Designing a minibinder against a bacterial nucleotidyltransferase family protein

The target is a bacterial protein of the nucleotidyltransferase family, possibly a single domain of it.

Target sequence: MVLGDPLLVVGLLVRAFDELGIRYVVGGSVASSVYGVPRSTQDVDVVAELFGKHVDPFVAALRDDFYVDADMIRDALARQSSFNVVHLKTMFKADVFVFKRDPWMTSEMNRARVETLDSEGGPLTVRFASPEDTLLHKLVWYRLGNEISERQWGDVRGIVEIQGERLDRGYLATWSGPLGVADLLERALSDP

The starting design is a 63-residue minibinder: GPPPKDPELARYQHKNRERMVRALLARVRASGSPEALRLLKRLARQAAGRSPEHARRLEAIFQ

Folding the sequences together gives this model.
């Protein structure tokens, strides 16, 4: 997939993060495609440990290839929210979530899984959210979306099926309660 | 992702997405590329999420 290839967008973002020493994890449907049943994705989701000192260098690193707006990034930092960047040639969107220093996000950042993927530009090394944290994010999003998204639930079941006994069930149990998704986790782990 | 729980944050994020789409449309119109326009319209529908109101507002930008 030449236009709209998520790995092209991931590669450009990862290069900027690495050059600036910004910790990050790639999540969402890209991560669930790595760990579960691959599917086409319309965007990239990433959590990044951005601080105010990073805004101008990050914009400078991206502005030739992306729509990126420094004021929106500063606002996202102040609100502990997210901002968008858009790859200009493909109109492929990345959602960049500002890292919050809370216990779960800290655990997620520390548990990142490094994978090397084939891409058109050669090998691409990416830090992904762990399979367990990817699953937990999907369960939270499924609940926030009123538990109706067949796509999100399909991603959840794909991770559970493909990862199987590799999933750290103790880790999942530790966080599913505080995240308000223990019942959904139990459903996902049960045989359908 | 799901919309934020805070209604003010949700409105703020939607206004940012409107600004983004307007800026991208200016670039696309300068290029004259029908493929770029098609891709931008797809992006705008994606950016609206599940909100029919936000979808209508973003689609109006192309009028």
């Amino acid at each position: 997939m030449v236009l709209g290839d998520p790995l092209l967008v991931v590669g450009l973002l990862v290069r900027a993060f690495d050059e600036l020493g910004i910790r990050y994890v790639v999540g969402g449907s890209v991560a669930s495609s790595v760990y579960g049943v691959p599917r086409s994705t319309q965007d990239v989701d990433v959590v990044a440990e951005l601080f105010g000192k990073h805004v101008d260098p990050f914009v400078a690193a991206l502005r030739d290839d992306f729509y990126v707006d420094a004021d929106m990034i500063r606002d996202a930092l102040a609100r502990q929210s997210s901002f968008n960047v858009v790859h200009l040639k493909t109109m492929f969107k990345a959602d960049v979530f500002v890292f919050k220093r809370d216990p779960w996000m800290t655990s997620e950042m520390n548990r990142a899984r490094v994978e090397t993927l084939d891409s058109e530009g050669g090998p691409l090394t990416v830090r992904f959210a762990s399979p367990e944290d990817t699953l937990l994010h999907k369960l939270v999003w499924y609940r926030l979306g009123n538990e109706i998204s067949e796509r999100q639930w399909g991603d959840v079941r794909g991770i559970v099926e493909i990862q199987g006994e590799r999933l750290d069930r103790g880790y999942l149990a530790t966080w599913s309660g505080p995240l308000g998704v223990a019942d959904l986790l139990e459903r996902a782990l049960s045989d359908p | 992702g799901p919309p934020p729980k805070d209604p003010e944050l949700a409105r703020y994020q939607h206004k940012n997405r409107e600004r983004m789409v307007r800026a991208l449309l200016a670039r696309v119109r300068a290029s004259g590329s029908p493929e770029a326009l098609r891709l931008l319209k797809r992006l705008a529908r994606q950016a609206a999420g599940r909100s029919p109101e936000h979808a209508r507002r973003l689609e109006a930008i192309f009028q």

The site spans a target helix carrying Met72, Asp75 and Arg79, strands carrying Asn84, Val86, Met91 and Lys93, nearby loops, and a helical patch at Trp141 and Leu144. The binder meets it with two helices and an N-terminal loop.

All structures and binding outcomes here are computed rather than measured. Each round makes swaps in the binder and compares the result with the baseline, the best design so far.

1. Q: If the binder carried Arg19Leu/Arg42Gln/Gln46His, would it bind more strongly? A: No, predicted binding is far weaker, and the baseline stays. In helix 1, binder Arg19 forms a salt bridge with target Asp69 and lies against Met72. In helix 2, binder Gln46 rests on target Gln42, which binder Arg42 only grazes. The variant cannot be placed reliably, so its contacts are unknown. Leucine cannot make the salt bridge, a plausible cost, but no swap can be singled out.

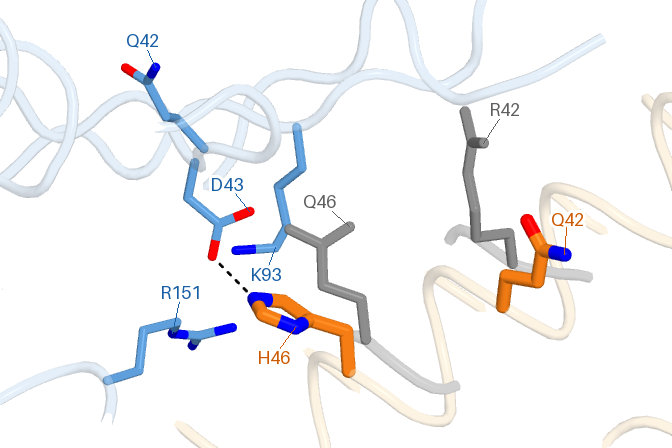
Gln46His and Arg42Gln near target Gln42, Asp43 and Lys93, with old side chains gray, new ones orange and target residues blue. Here and below, any dashes link polar atoms that lie close in one sampled model; a bond that most other predictions lack is treated as absent in the text.

2. Q: Does Leu9Glu at least match the baseline? A: Yes, it is predicted to surpass it and becomes the new baseline. Leu9, in helix 1, simply leans on target Ser81. Glutamate hydrogen-bonds to that serine and forms a salt bridge with target Arg79, so an acid seems to suit this polar, positive spot. The binder's N-terminal loop also gains contacts: the Gly1 backbone bonds to target Asp43, and Pro3 meets target Trp141 and Gly145.

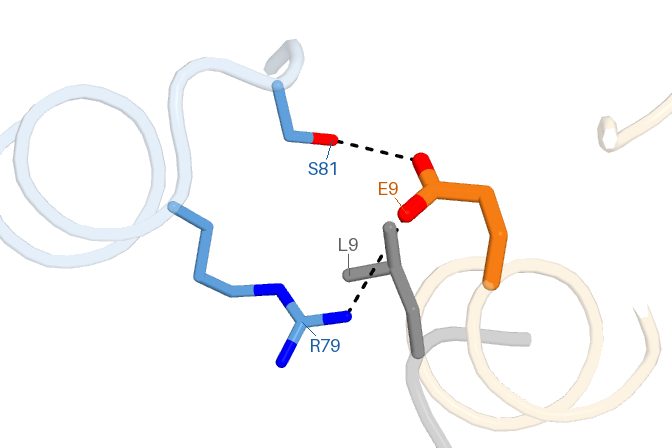
Leu9Glu beside target Arg79 and Ser81.

3. Q: Does Ala23Phe make the binder stick better? A: No, it makes predicted binding worse, and the swap is dropped. Both side chains at this helix 1 position sit against target Tyr67. With phenylalanine, binder Met20 loses touch with target Asn84, although binder Gln13 gains a hydrogen bond to the backbone of target Ser82. The ring may be nudging the helix out of a close fit that alanine allows.

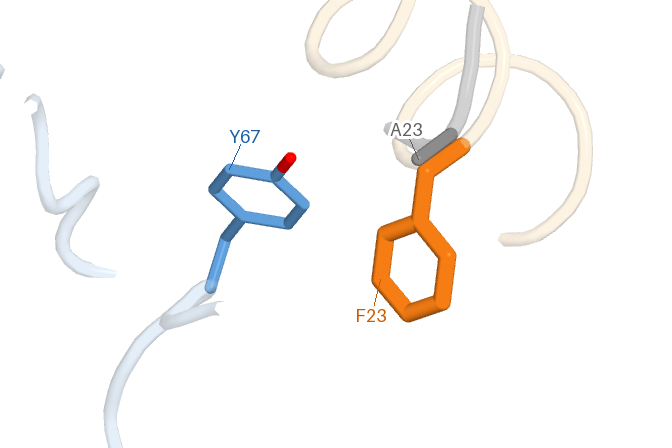
Ala23Phe beside target Tyr67.

4. Q: What does Arg50Tyr do to complex formation? A: It is predicted to leave it about the same, so the baseline stays. Arg50, in the loop after helix 2, rests against target Ile148, while tyrosine finds no lasting partner. That contact appears to contribute little.

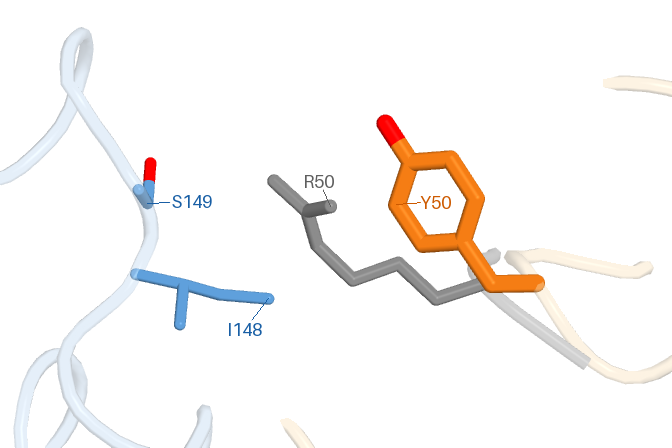
Arg50Tyr near target Ile148 and Ser149.

5. Q: Does Glu9Ser help the binder hold the target? A: No, it is predicted to bind worse, and Glu9 stays. Serine loses both the salt bridge to target Arg79 and the hydrogen bond to Ser81. Since leucine and serine both trail glutamate, polarity alone seems insufficient: reach and negative charge probably matter in this baseline.

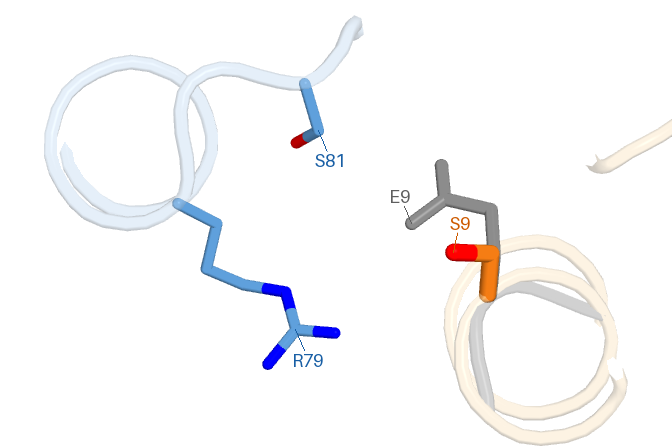
Glu9Ser near target Arg79 and Ser81.

6. Q: Rate Gly1Asn: helps, hurts or neutral? A: Neutral in the prediction, so it is not kept. At the binder's N-terminus, glycine bonds through its backbone to target Asp43. Asparagine hydrogen-bonds to both Asp43 and target Lys93. Such bonds at a mobile chain end may do little more than replace bonds to water.

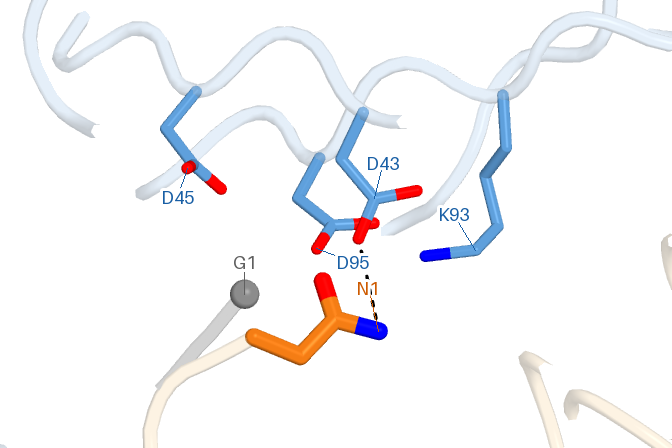
Gly1Asn among target Asp43, Asp45, Lys93 and Asp95.

7. Q: Would Arg50Asn strengthen binding? A: No, predicted binding stays about the same, and the baseline is unchanged. Like tyrosine, asparagine gives up the contact with target Ile148 and makes no steady replacement. With both a large ring and a small amide tolerated, this loop position looks permissive.

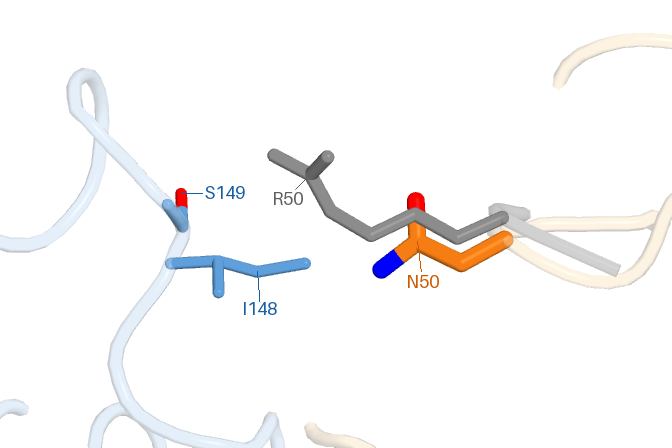
Arg50Asn near target Ile148 and Ser149.

8. Q: Is Gln13Leu/Ala36Leu/Ala47Val at least as good as the baseline? A: Yes, it is predicted to be better, and all three swaps carry forward. In helix 1, position 13 goes from no stable contact to brushing target Ser81 and Ser82. In helix 2, Ala36 only skims target Met91, whereas Leu36 lies against target Lys89. Val47 reaches target Lys93, where alanine had no steady partner. Lysine's long hydrocarbon stem can suit such nonpolar neighbours.

   Binder Arg17 also gains a hydrogen bond to target Asn84, and binder Gln46 one to the backbone of target Gln42. Binder Glu9 loses its bridge to target Arg79, and binder Leu43 its contact with target Met91. Fuller packing may explain the gain, but the credit belongs to the set.

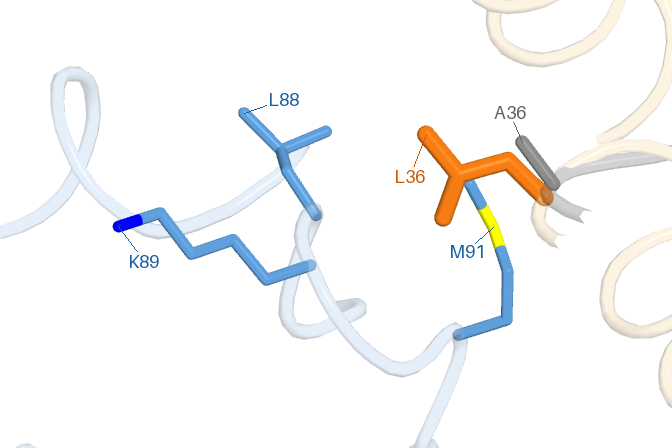
Ala36Leu near target Leu88, Lys89 and Met91.

9. Q: Does Leu39Arg make the binder stick better? A: No, predicted binding stays roughly where it was, and Leu39 remains. This helix 2 position lies against target Thr90 and Met91. Arginine keeps those contacts, adding a salt bridge to target Asp5 and a hydrogen bond to the Thr90 backbone. Binder Val28 and Leu36 also reach Met91. The added contacts do not explain the flat result, though the cost of taking a charge out of water may offset them.

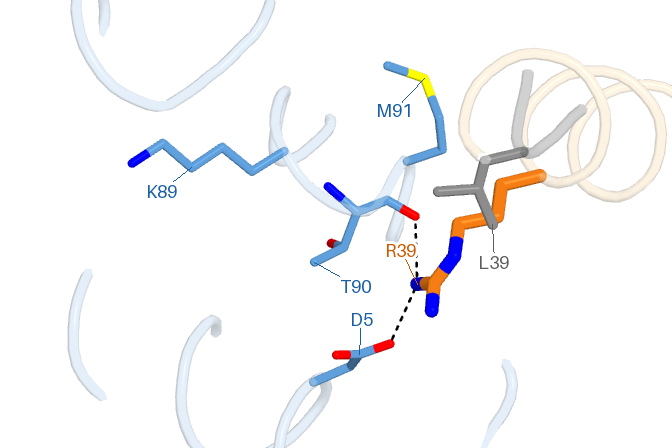
Leu39Arg near target Asp5, Thr90 and Met91.

10. Q: How does Pro3Leu/Leu40Lys/Arg50Glu affect complex formation? A: It is predicted to be strongly disfavoured, and the set is discarded. Pro3, in the N-terminal loop, contacts target Trp141 and Leu144, while leucine keeps only Leu144. Leu40, in helix 2, sits on target Met91, but lysine has no steady contact. Glu50 loses arginine's faint touch on target Ile148. Binder Gly1, Arg17 and Leu36 also lose their links to target Asp43, Asn84 and Lys89, respectively. A charge facing nonpolar Met91 and the loss of a rigid proline are both plausible causes, but this round cannot separate the swaps.

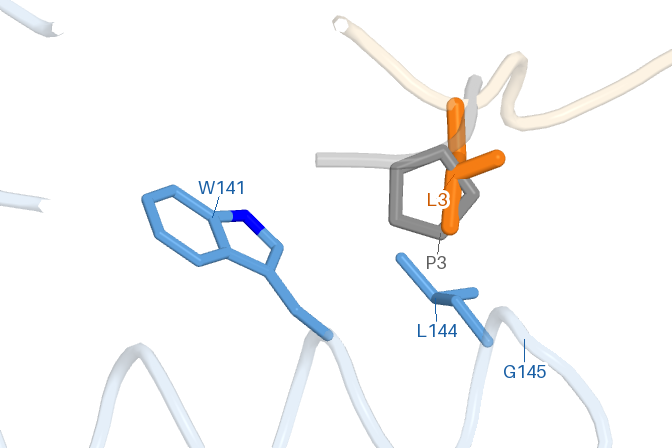
Pro3Leu near target Trp141, Leu144 and Gly145.

11. Q: Does Gly1Ala improve the hold on the target? A: No, predicted binding is about the same, so glycine stays. The backbone bond to target Asp43 gives way to glancing contacts with target Asp43, Asp45, Asp95 and Gln152. Binder Arg17 gains a salt bridge to Asp95. As with asparagine, rearranging contacts at the chain's tip seems to matter little.

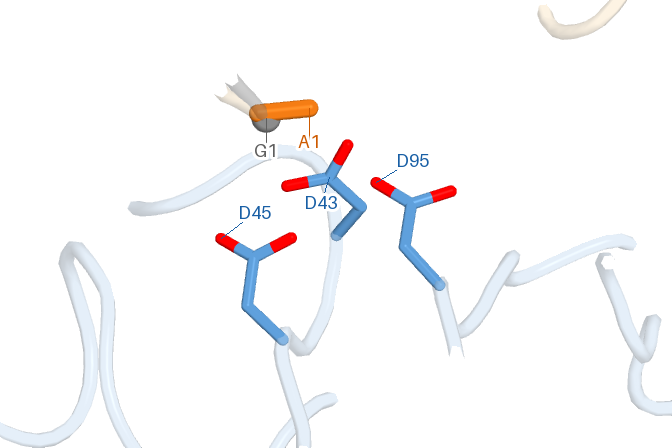
Gly1Ala near target Asp43, Asp45 and Asp95.

12. Q: Rate Leu39Met: helps, hurts or neutral? A: Neutral, by prediction, and the baseline stands. Methionine covers target Thr90 and Met91 as leucine does. Leucine, arginine and methionine all offer a hydrocarbon stretch, which may be all this spot needs.

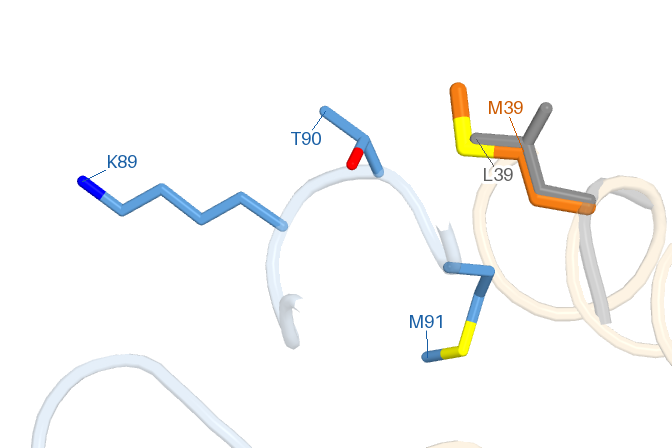
Leu39Met near target Thr90 and Met91.

13. Q: Would Gly1His/Met20Trp/Ala23Trp give stronger binding? A: No, predicted binding is far weaker, and none is kept. His1 loses the bond to target Asp43. In helix 1, Met20 fits against target Tyr67, Asn84 and Val86, while tryptophan trades Asn84 for Lys93. Trp23 keeps alanine's contact with Tyr67 and adds target Leu88. Elsewhere, binder Pro2 leaves target Phe97, and binder Tyr12 and Arg17 lose hydrogen bonds to the target's Ala76 backbone and Asn84. Two bulky rings on one helix face may displace it. That would fit round 3, although no swap is isolated here.

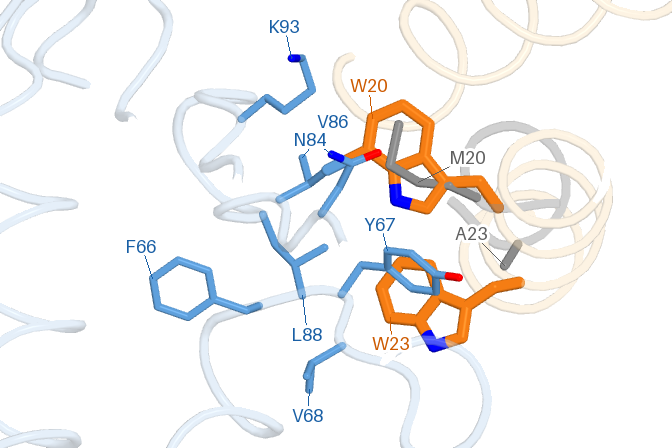
Met20Trp and Ala23Trp near target Tyr67, Asn84, Val86, Leu88 and Lys93.

14. Q: Does Arg17His match or beat the baseline? A: Yes, it is predicted to beat it and becomes the new baseline. Arg17, in helix 1, hydrogen-bonds to target Asn84 but brings a positive charge close to target Lys93. Histidine, shorter and mostly uncharged, only brushes Asn84. Binder Tyr12 shifts from target Asp75 to Ser81, binder Glu9 loses its bond to Ser81, and binder Arg19 leaves target Met72. Relief of charge repulsion may outweigh these losses.

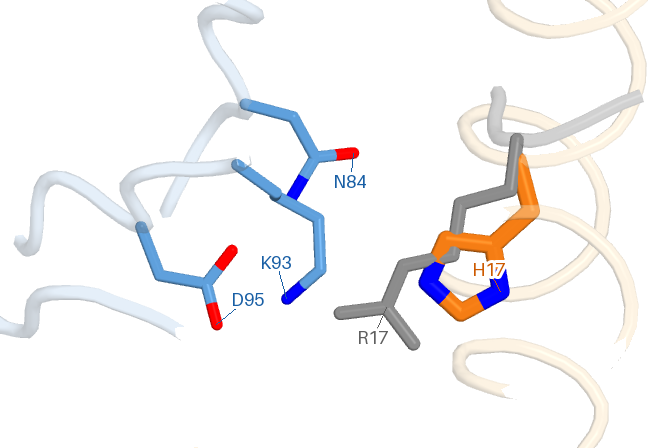
Arg17His near target Asn84, Lys93 and Asp95.

15. Q: Does Arg27Met make the binder stick better? A: No, predicted binding stays roughly level, and Arg27 remains. Both side chains at this helix 1 position lie against target Leu88. The contact probably uses their nonpolar length, with little role for the charge.

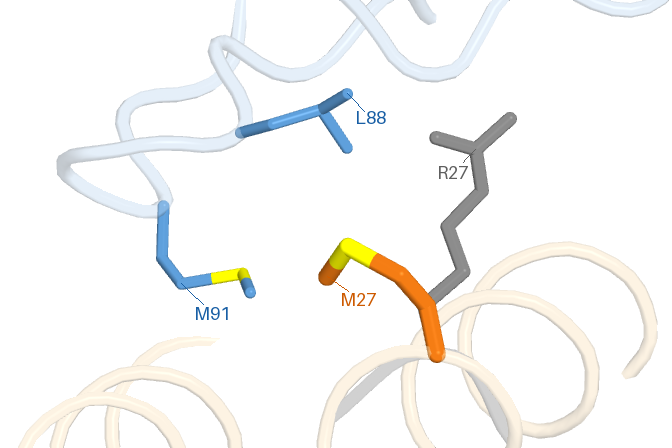
Arg27Met near target Leu88 and Met91.

The best design overall comes from round 14. It carries Leu9Glu/Gln13Leu/Arg17His/Ala36Leu/Ala47Val and is predicted to bind far better than the start, with a confidently modelled interface.

Final sequence: GPPPKDPEEARYLHKNHERMVRALLARVRASGSPELLRLLKRLARQVAGRSPEHARRLEAIFQ

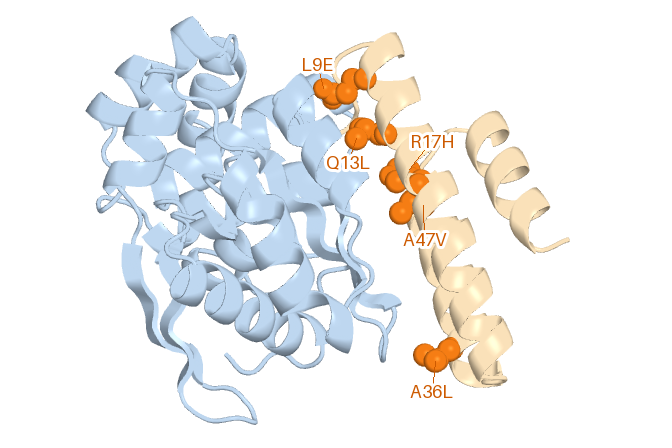
The whole final complex, with the target pale blue, the binder pale orange and side chains that differ from the start as orange spheres.

What does this target want from a binder? The predictions favor a nonpolar core, with binder Met20, Ala23, Leu24, Leu40 and Leu43 covering target Tyr67, Val86 and Met91, and position 23 kept small. Leu36 and Val47 extend that surface to target Lys89 and Lys93, and are favored as a set with Leu13. Binder Pro2 and Pro3 cover target Phe97, Trp141, Leu144 and Gly145. Most of these positions are not tested alone, so their roles are inferred from contacts.

Around the core, the predictions favor complementary charges. Binder Arg19 pairs with target Asp69 and Asp71, and Tyr12 bonds to the backbone of target Ala76 and Ser82. Glutamate is the best residue tried at position 9, although in the final model it is binder Glu8 that pairs with target Arg79. Position 17, near target Lys93, does better with histidine than arginine.

Positions 27 and 39 accept the long side chains tried, and positions 1 and 50 are indifferent to the single swaps tried. The predictions argue against a bulky ring at 23 or serine at 9. They also suggest caution, on the evidence of combined swaps only, about enlarging Met20, putting a charge at 40, or removing Pro3 or Arg19.